Student: The site on this helix-turn-helix transcriptional regulator from Pseudoalteromonas mixes positively charged arginines with a tyrosine and small polar side chains. How does a 91-residue minibinder accommodate both charge and shape?

Target: MDKLLTADELAIFLRTSRAQIYNTINKGGDGVDIPQSIKLGRRRLWPRCAIDQWVEHKLSEMKDKTPEEVIITAEKTINRI

Starting binder: SKKKKKYSKKEYETAMESIAEYNEDTLTEVVEGGNKDAVKEAVDDTYEEMAPNLPEEEKEILEDLIDDEIPEMIELLKELLKKLKAKKASS

Predicted structure:
Amino acid sequence: MDKLLTADELAIFLRTSRAQIYNTINKGGDGVDIPQSIKLGRRRLWPRCAIDQWVEHKLSEMKDKTPEEVIITAEKTINRI
Amino acid sequence: SKKKKKYSKKEYETAMESIAEYNEDTLTEVVEGGNKDAVKEAVDDTYEEMAPNLPEEEKEILEDLIDDEIPEMIELLKELLKKLKAKKASS
Repeated sequence: MDKLLTADELAIFLRTSRAQIYNTINKGGDGVDIPQSIKLGRRRLWPRCAIDQWVEHKLSEMKDKTPEEVIITAEKTINRI
Repeated sequence: SKKKKKYSKKEYETAMESIAEYNEDTLTEVVEGGNKDAVKEAVDDTYEEMAPNLPEEEKEILEDLIDDEIPEMIELLKELLKKLKAKKASS
């Protein structure tokens, strides 16, 4: 069973404010800077699976940006010896 | 020219006061952010939280204001939030 979170519940989960949720959506961040939402009438809700997928995607993005930085850091450590 | 207000400013104000009081802190922060679309999103969401407990006439007034009179909705919200802040400061 997949739970639908409100903006208030999502804000608690992400440790941000409810207002930042609304601002982020309207800056084009839905699915990018916050998890993907659905709109039921006037209400916006976040399925738990969308939250989990968003976290997984963010971790994947960090790996894509980090491999070069990780290699550089490892090289610096080795050269210190 | 073709569009007229369905409700008076007083009716809009009274109904919108409920919204402002219900979610004052969030709405203040969103208004301060300056994004009109974010304000409408926050008001839509707040209205839906309140709607099960609102009288039918108040719901009609709010839906008309929120959907059809967006610039007035935003200005009324700003006015009402300012009043609430002033009221707390004088307490």

Tutor: Every structure and outcome here is a prediction, with no measured affinity behind it. The binder starts with its first two helices against the target helix bearing R18, A19, Y22 and N26, while its second and third helices reach target R42. Each design edits the template, the best binder so far.

Student: What about D37→G/T46→L/K82→A? D37 rests against target N26, T46 grazes target R18, and K82 has no lasting contact.

Tutor: This is predicted to improve binding and becomes the template. G37 only brushes N26, which now hydrogen-bonds to binder N35, and L46 grazes target R18 and Y22. Removing the aspartate may make room for that bond, though the credit cannot be divided.

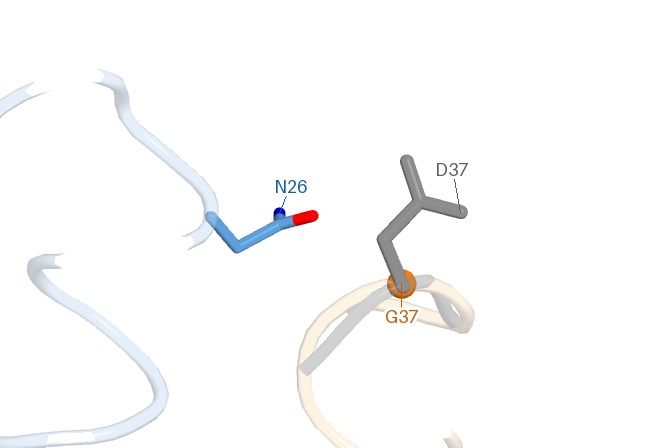
D37→G beside target N26, with the old side chain gray, the new one orange and target residues blue. Throughout, dashed lines are the polar contacts of just the one model drawn; some don't hold up in repeat predictions, and the text doesn't count them.

Student: Next is G37→I/D45→E/E63→S/D67→Y. D45 forms a salt bridge with target R18 and hydrogen-bonds to target Y22 and the R44 backbone. G37 brushes target N26, E63 grazes target R42, and D67 pairs with it.

Tutor: It is a far poorer predicted binder, with no reliable placement on the target. Glutamate keeps the charge at 45 but may overshoot its partners, and D67's charge is lost too.

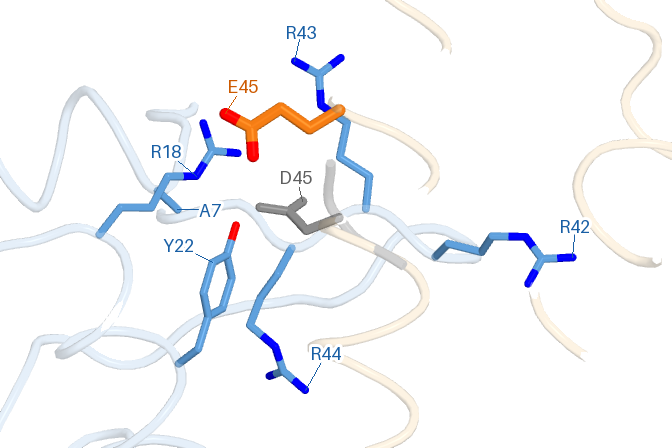
D45→E, overlaid on the template's pose, near target R18, Y22 and R44.

Student: And V30→Y/D45→S? V30 lies against target A19 and Y22, while D45 holds that polar network.

Tutor: The pair is computed to be strongly unfavorable, and the pose becomes uncertain. Serine cannot form the salt bridge, and tyrosine may be too bulky at 30.

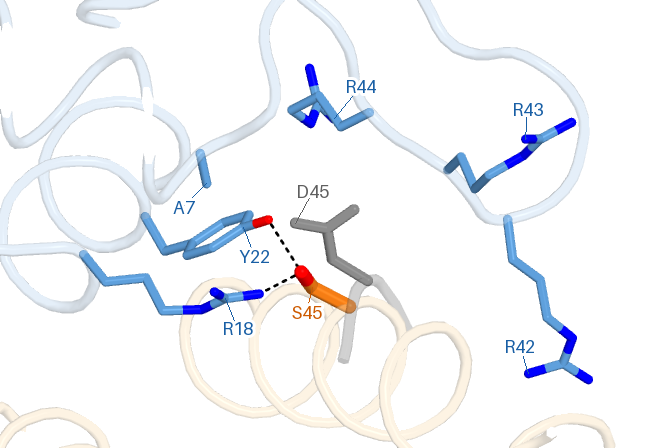
D45→S near target R18, Y22 and R44.

Student: What of D44→R/D45→E? These aspartates pair with target R42 and R18, respectively.

Tutor: It is predicted to bind much worse, without a dependable pose. R44 on the binder would face a like charge, and E45 again lengthens a well-connected side chain.

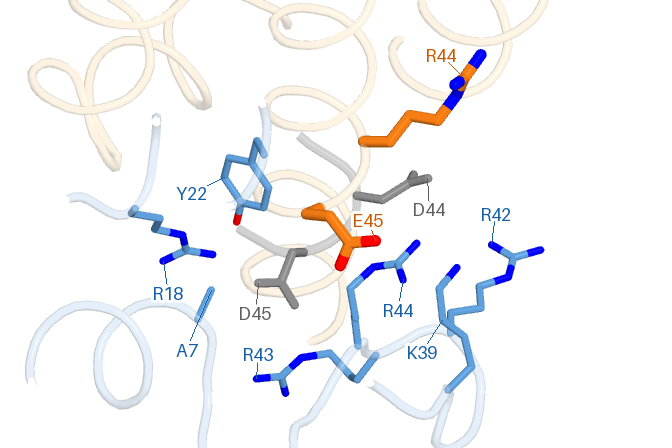
D44→R and D45→E near target R18, Y22, R42 and R44.

Student: Consider A38→M/A42→I/E49→L. The alanines touch target N23 and Y22, respectively, and E49 pairs with target R18.

Tutor: These edits are predicted to be very damaging, leaving the complex ill-defined. Added bulk could push the helices apart, while leucine gives up a salt bridge.

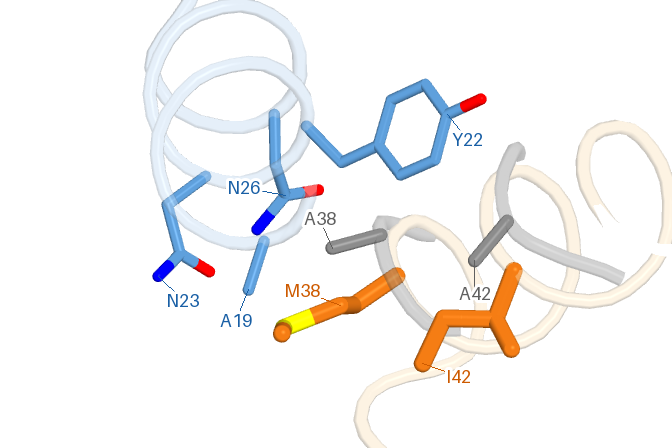
A38→M and A42→I near target A19, Y22, N23 and N26.

Student: How about A42→V/L46→T? A42 sits against target Y22, and L46 skims target R18 and Y22.

Tutor: This is predicted to impair binding severely. V42 still meets Y22, but binder T26 loses it, and T46 has no lasting contact. Valine may displace neighboring packing, though undoing the earlier leucine edit could also matter.

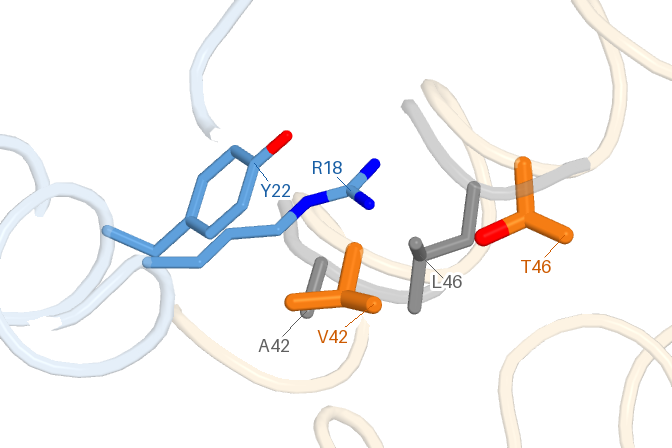
A42→V and L46→T beside target R18 and Y22.

Student: Then T26→I/V30→A/Y47→R/E63→D? T26 covers target R18, A19 and Y22, and V30 touches the latter two. Y47 leans on target R42, which E63 grazes.

Tutor: The result is a much poorer predicted binder. I26 keeps only R18, A30 scarcely reaches A19, and R47 puts positive charge beside target R42. D63 gains a salt bridge there, apparently too little to offset lost packing and repulsion.

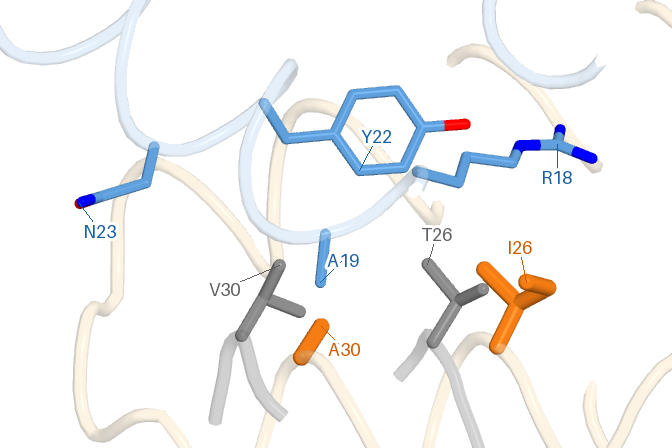
T26→I and V30→A near target R18, A19 and Y22.

Student: What happens with E29→L/A38→H/D45→E? E29 hydrogen-bonds to target S17 and Q20, A38 touches target N23, and D45 links target R18, Y22 and R44.

Tutor: It is computed to be highly unfavorable, with no trustworthy arrangement. Leucine cannot make E29's side-chain hydrogen bonds, and either of the other edits could cause crowding.

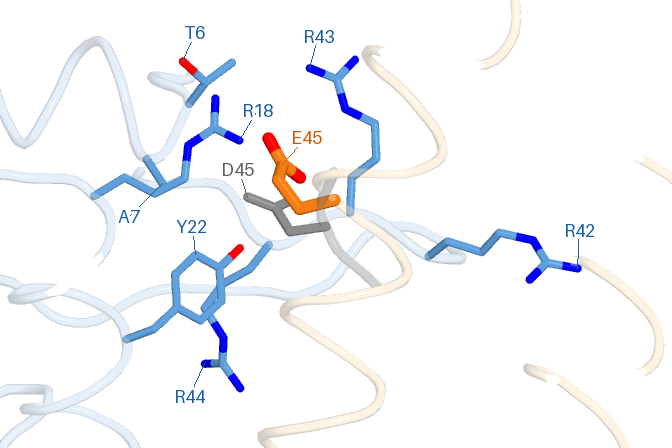
D45→E near target R18, Y22, R43 and R44.

Student: And E41→L/N53→K/P71→E/K78→R? E41 touches target Y22 and forms a salt bridge with target R44. The others make no regular contact.

Tutor: This is predicted to be advantageous, and all these edits enter the template. L41 gives up the salt bridge but nestles against target Y22, I25 and N26. Nonpolar packing plausibly suits that patch, although the other edits may contribute.

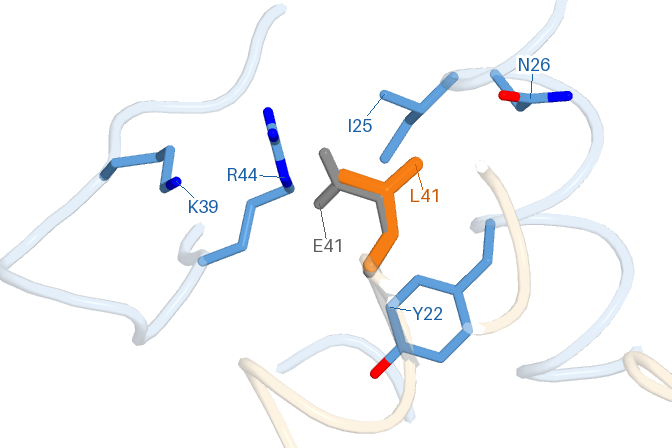
E41→L near target Y22, I25, N26 and R44.

Student: Next, N23→D/D45→V. Binder N23 grazes target R18, and D45 now pairs with target R43 as well as R18.

Tutor: This design is predicted to bind far worse, and its position is unresolved. Valine offers neither charge nor side-chain hydrogen bonds, and an acid added at 23 apparently cannot compensate.

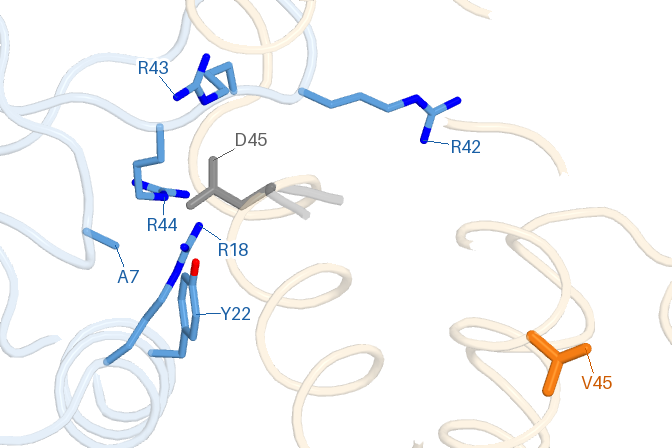
D45→V, overlaid on the template's pose, near target R18, Y22 and R43.

Student: What about E29→R/L46→I/E48→I/I66→D? E29 bonds to target S17 and Q20, and E48 touches target R42 and R43, bonding to R42's backbone. L46 and I66 skim target R18 and R42, respectively.

Tutor: The set is predicted to be severely damaging, and no convincing pose emerges. Losing both glutamates probably costs hydrogen bonds and attraction to this positive surface.

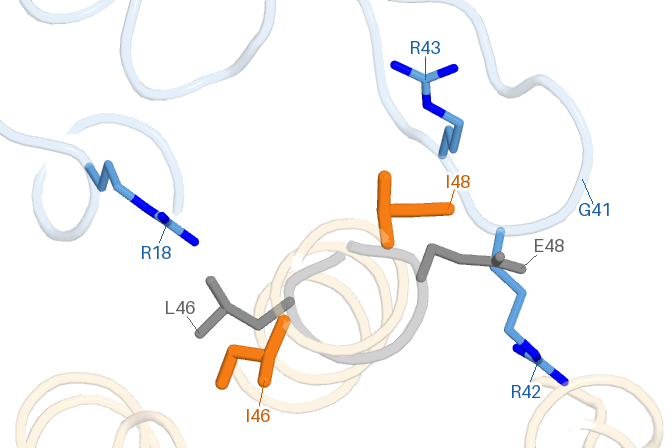
L46→I and E48→I near target R18, R42 and R43.

Student: And D45→N/I66→T? D45 pairs with target R18 and R43, while I66 just reaches target R42.

Tutor: This is predicted to impair binding greatly, with the placement in doubt. Asparagine has aspartate's size without its charge, suggesting that shape alone is insufficient, though T66 might disturb the binder's own packing.

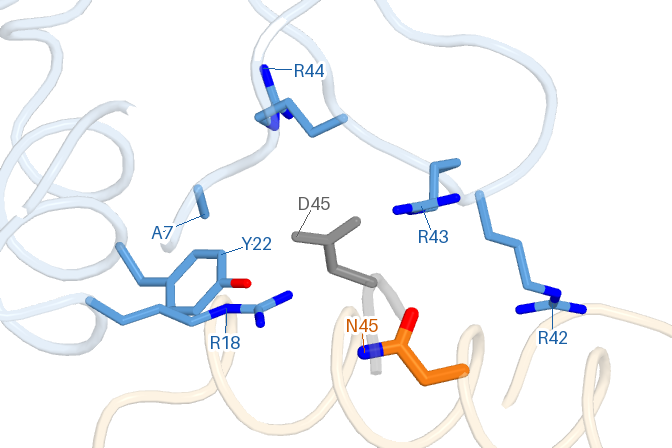
D45→N, overlaid on the template's pose, near target R18, Y22 and R43.

Student: How does V31→L/E69→H fare? Neither residue keeps in contact with the target.

Tutor: It is a better predicted binder and becomes the template. The new residues also stay clear. Elsewhere, binder A38's backbone bonds to target N26 and L46 settles against target R18, while V30 and L41 lose target Y22 and A38 loses target N23. The helices may reseat, but the contacts do not clearly explain the gain.

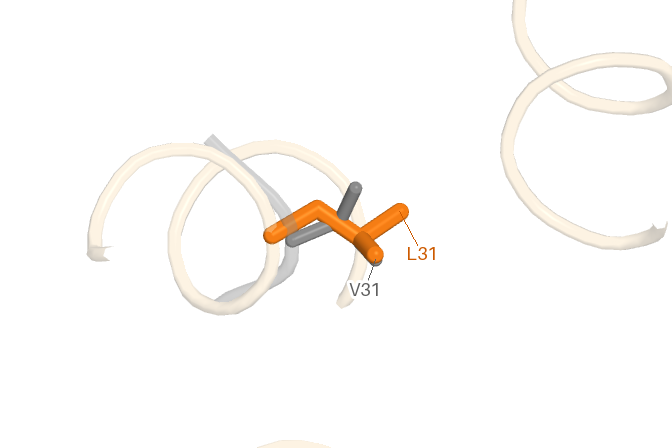
V31→L, with no target residue close enough to draw.

Student: Now T26→S/E29→D/D44→V/E63→L. T26 touches target R18, A19 and Y22, E29 bonds to target S17 and Q20, and D44 and E63 both pair with target R42.

Tutor: The combination is computed to be very unfavorable and yields no credible pose. Shorter side chains may fall short of the target helix, and R42 loses acidic partners.

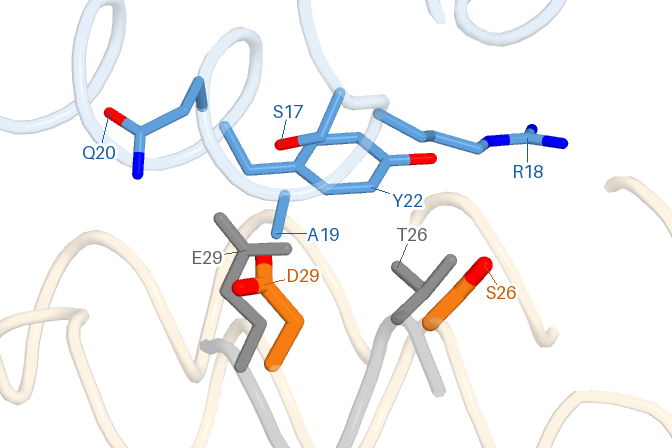
T26→S and E29→D, overlaid on the template's pose, near target S17, A19, Q20 and Y22.

Student: What of L31→V/A42→I/D44→E/E63→R? L31 is clear of the target, A42 meets target Y22, and D44 and E63 pair with target R42.

Tutor: It is predicted to bind much worse. I42 touches target R18 and Y22, but E44 and R63 disengage. Binder T26 loses target A19 and Y22, and A38 loses its backbone bond. Crowding and lost charge pairs probably outweigh D45's new salt bridge to target R44.

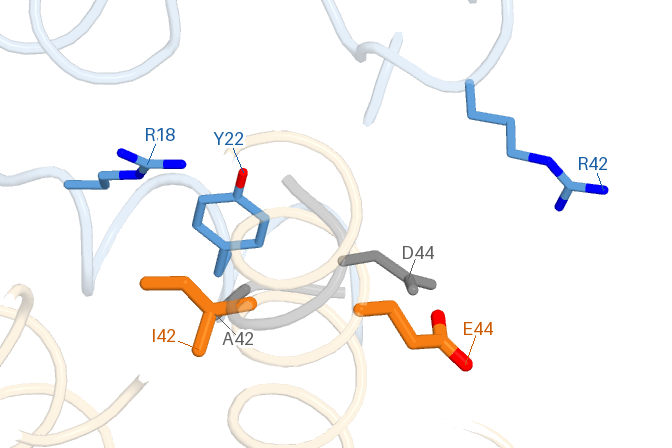
A42→I and D44→E near target R18, Y22 and R42.

Student: And E29→D/A42→S/E48→Q/D67→E? E29 bonds to target S17 and Q20, A42 meets target Y22, E48 lies along target R42 and R43, and D67 pairs with R42.

Tutor: Despite the similar side chains, this is predicted to be highly damaging. S42 and Q48 keep their packing, but D29 loses the hydrogen bonds and E67 the salt bridge. Reach seems to matter alongside charge.

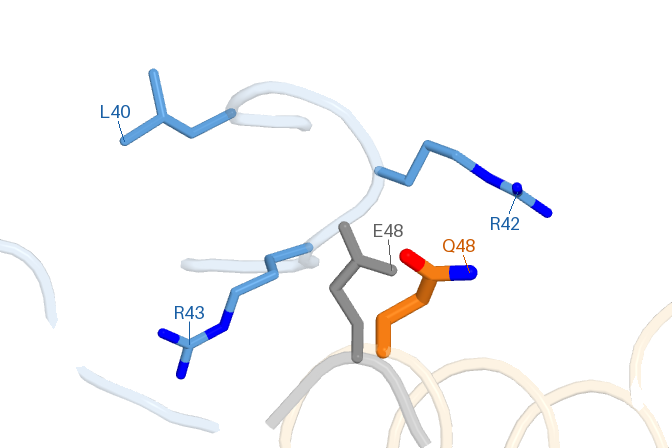
E48→Q near target L40, R42 and R43.

Student: Consider E29→L/D44→E/Y47→F/I66→T. E29 bonds to target S17 and Q20. At target R42, D44 forms a salt bridge, Y47 packs, and I66 makes glancing contact.

Tutor: This is a far poorer predicted binder, lacking a well-defined pose. Losing E29's hydrogen bonds is a plausible cause, but the edits around R42 cannot be cleared.

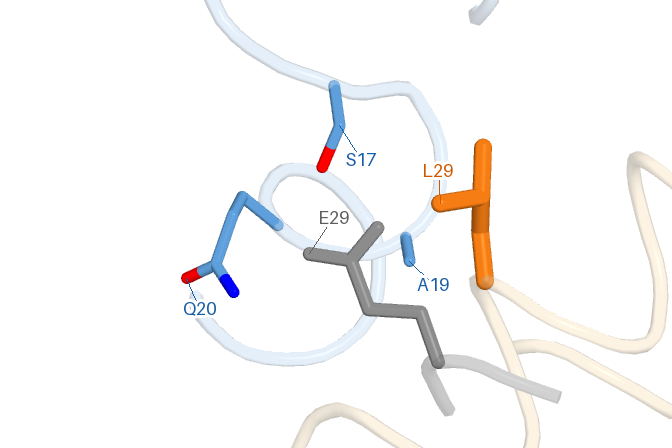
E29→L, overlaid on the template's pose, near target S17, A19 and Q20.

Student: What about A42→M/L54→M? A42 rests on target Y22, and L54 has no persistent contact.

Tutor: The pair is predicted to impair binding sharply. M42 reaches target R18 and Y22, and binder A38 and L41 gain packing. However, T26 loses target A19 and Y22, and A38's backbone bond disappears. As with valine and isoleucine, extra bulk at 42 may unseat the first helix.

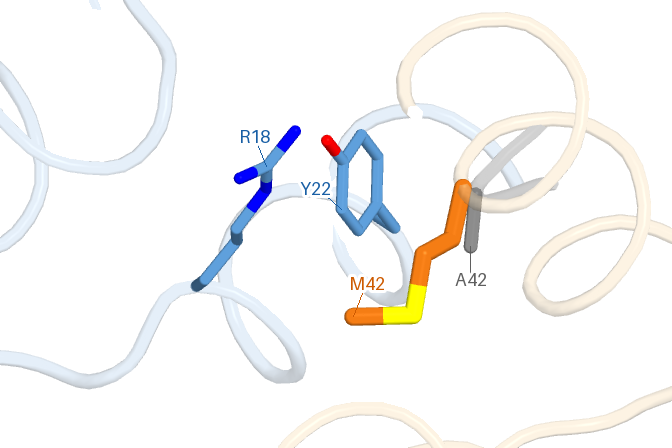
A42→M beside target R18 and Y22.

Student: Which design comes out best, and what does this target want?

Tutor: The best carries V31→L/D37→G/E41→L/T46→L/N53→K/E69→H/P71→E/K78→R/K82→A. It is predicted to bind far better than the start, with a confidently modelled interface.

Final binder: SKKKKKYSKKEYETAMESIAEYNEDTLTEVLEGGNKGAVKLAVDDLYEEMAPKLPEEEKEILEDLIDDHIEEMIELLRELLAKLKAKKASS

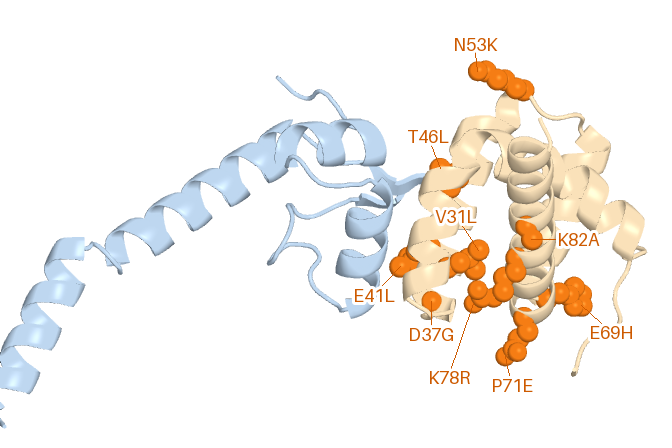
The whole final complex, with the target pale blue, the binder pale orange and side chains that differ from the start as orange spheres.

Tutor: The predictions favor aspartate at binder position 45, linking target R18, Y22, R43 and R44. Longer or uncharged replacements all accompany large predicted losses. They also favor E29 for reaching target S17 and Q20, E49 for target R18 and R43, and D44, E63 and D67 around target R42, with Y47 and E48 alongside.

Against the target helix, they favor compact T26, V30, A38 and A42, with leucine at 41 beside target I25 and N26 and at 46 beside target R18. Since edits always come in groups, each preference is an inference. The pattern argues against enlarging or otherwise replacing A42, putting positive charge near target R42, and assuming that aspartate and glutamate are interchangeable.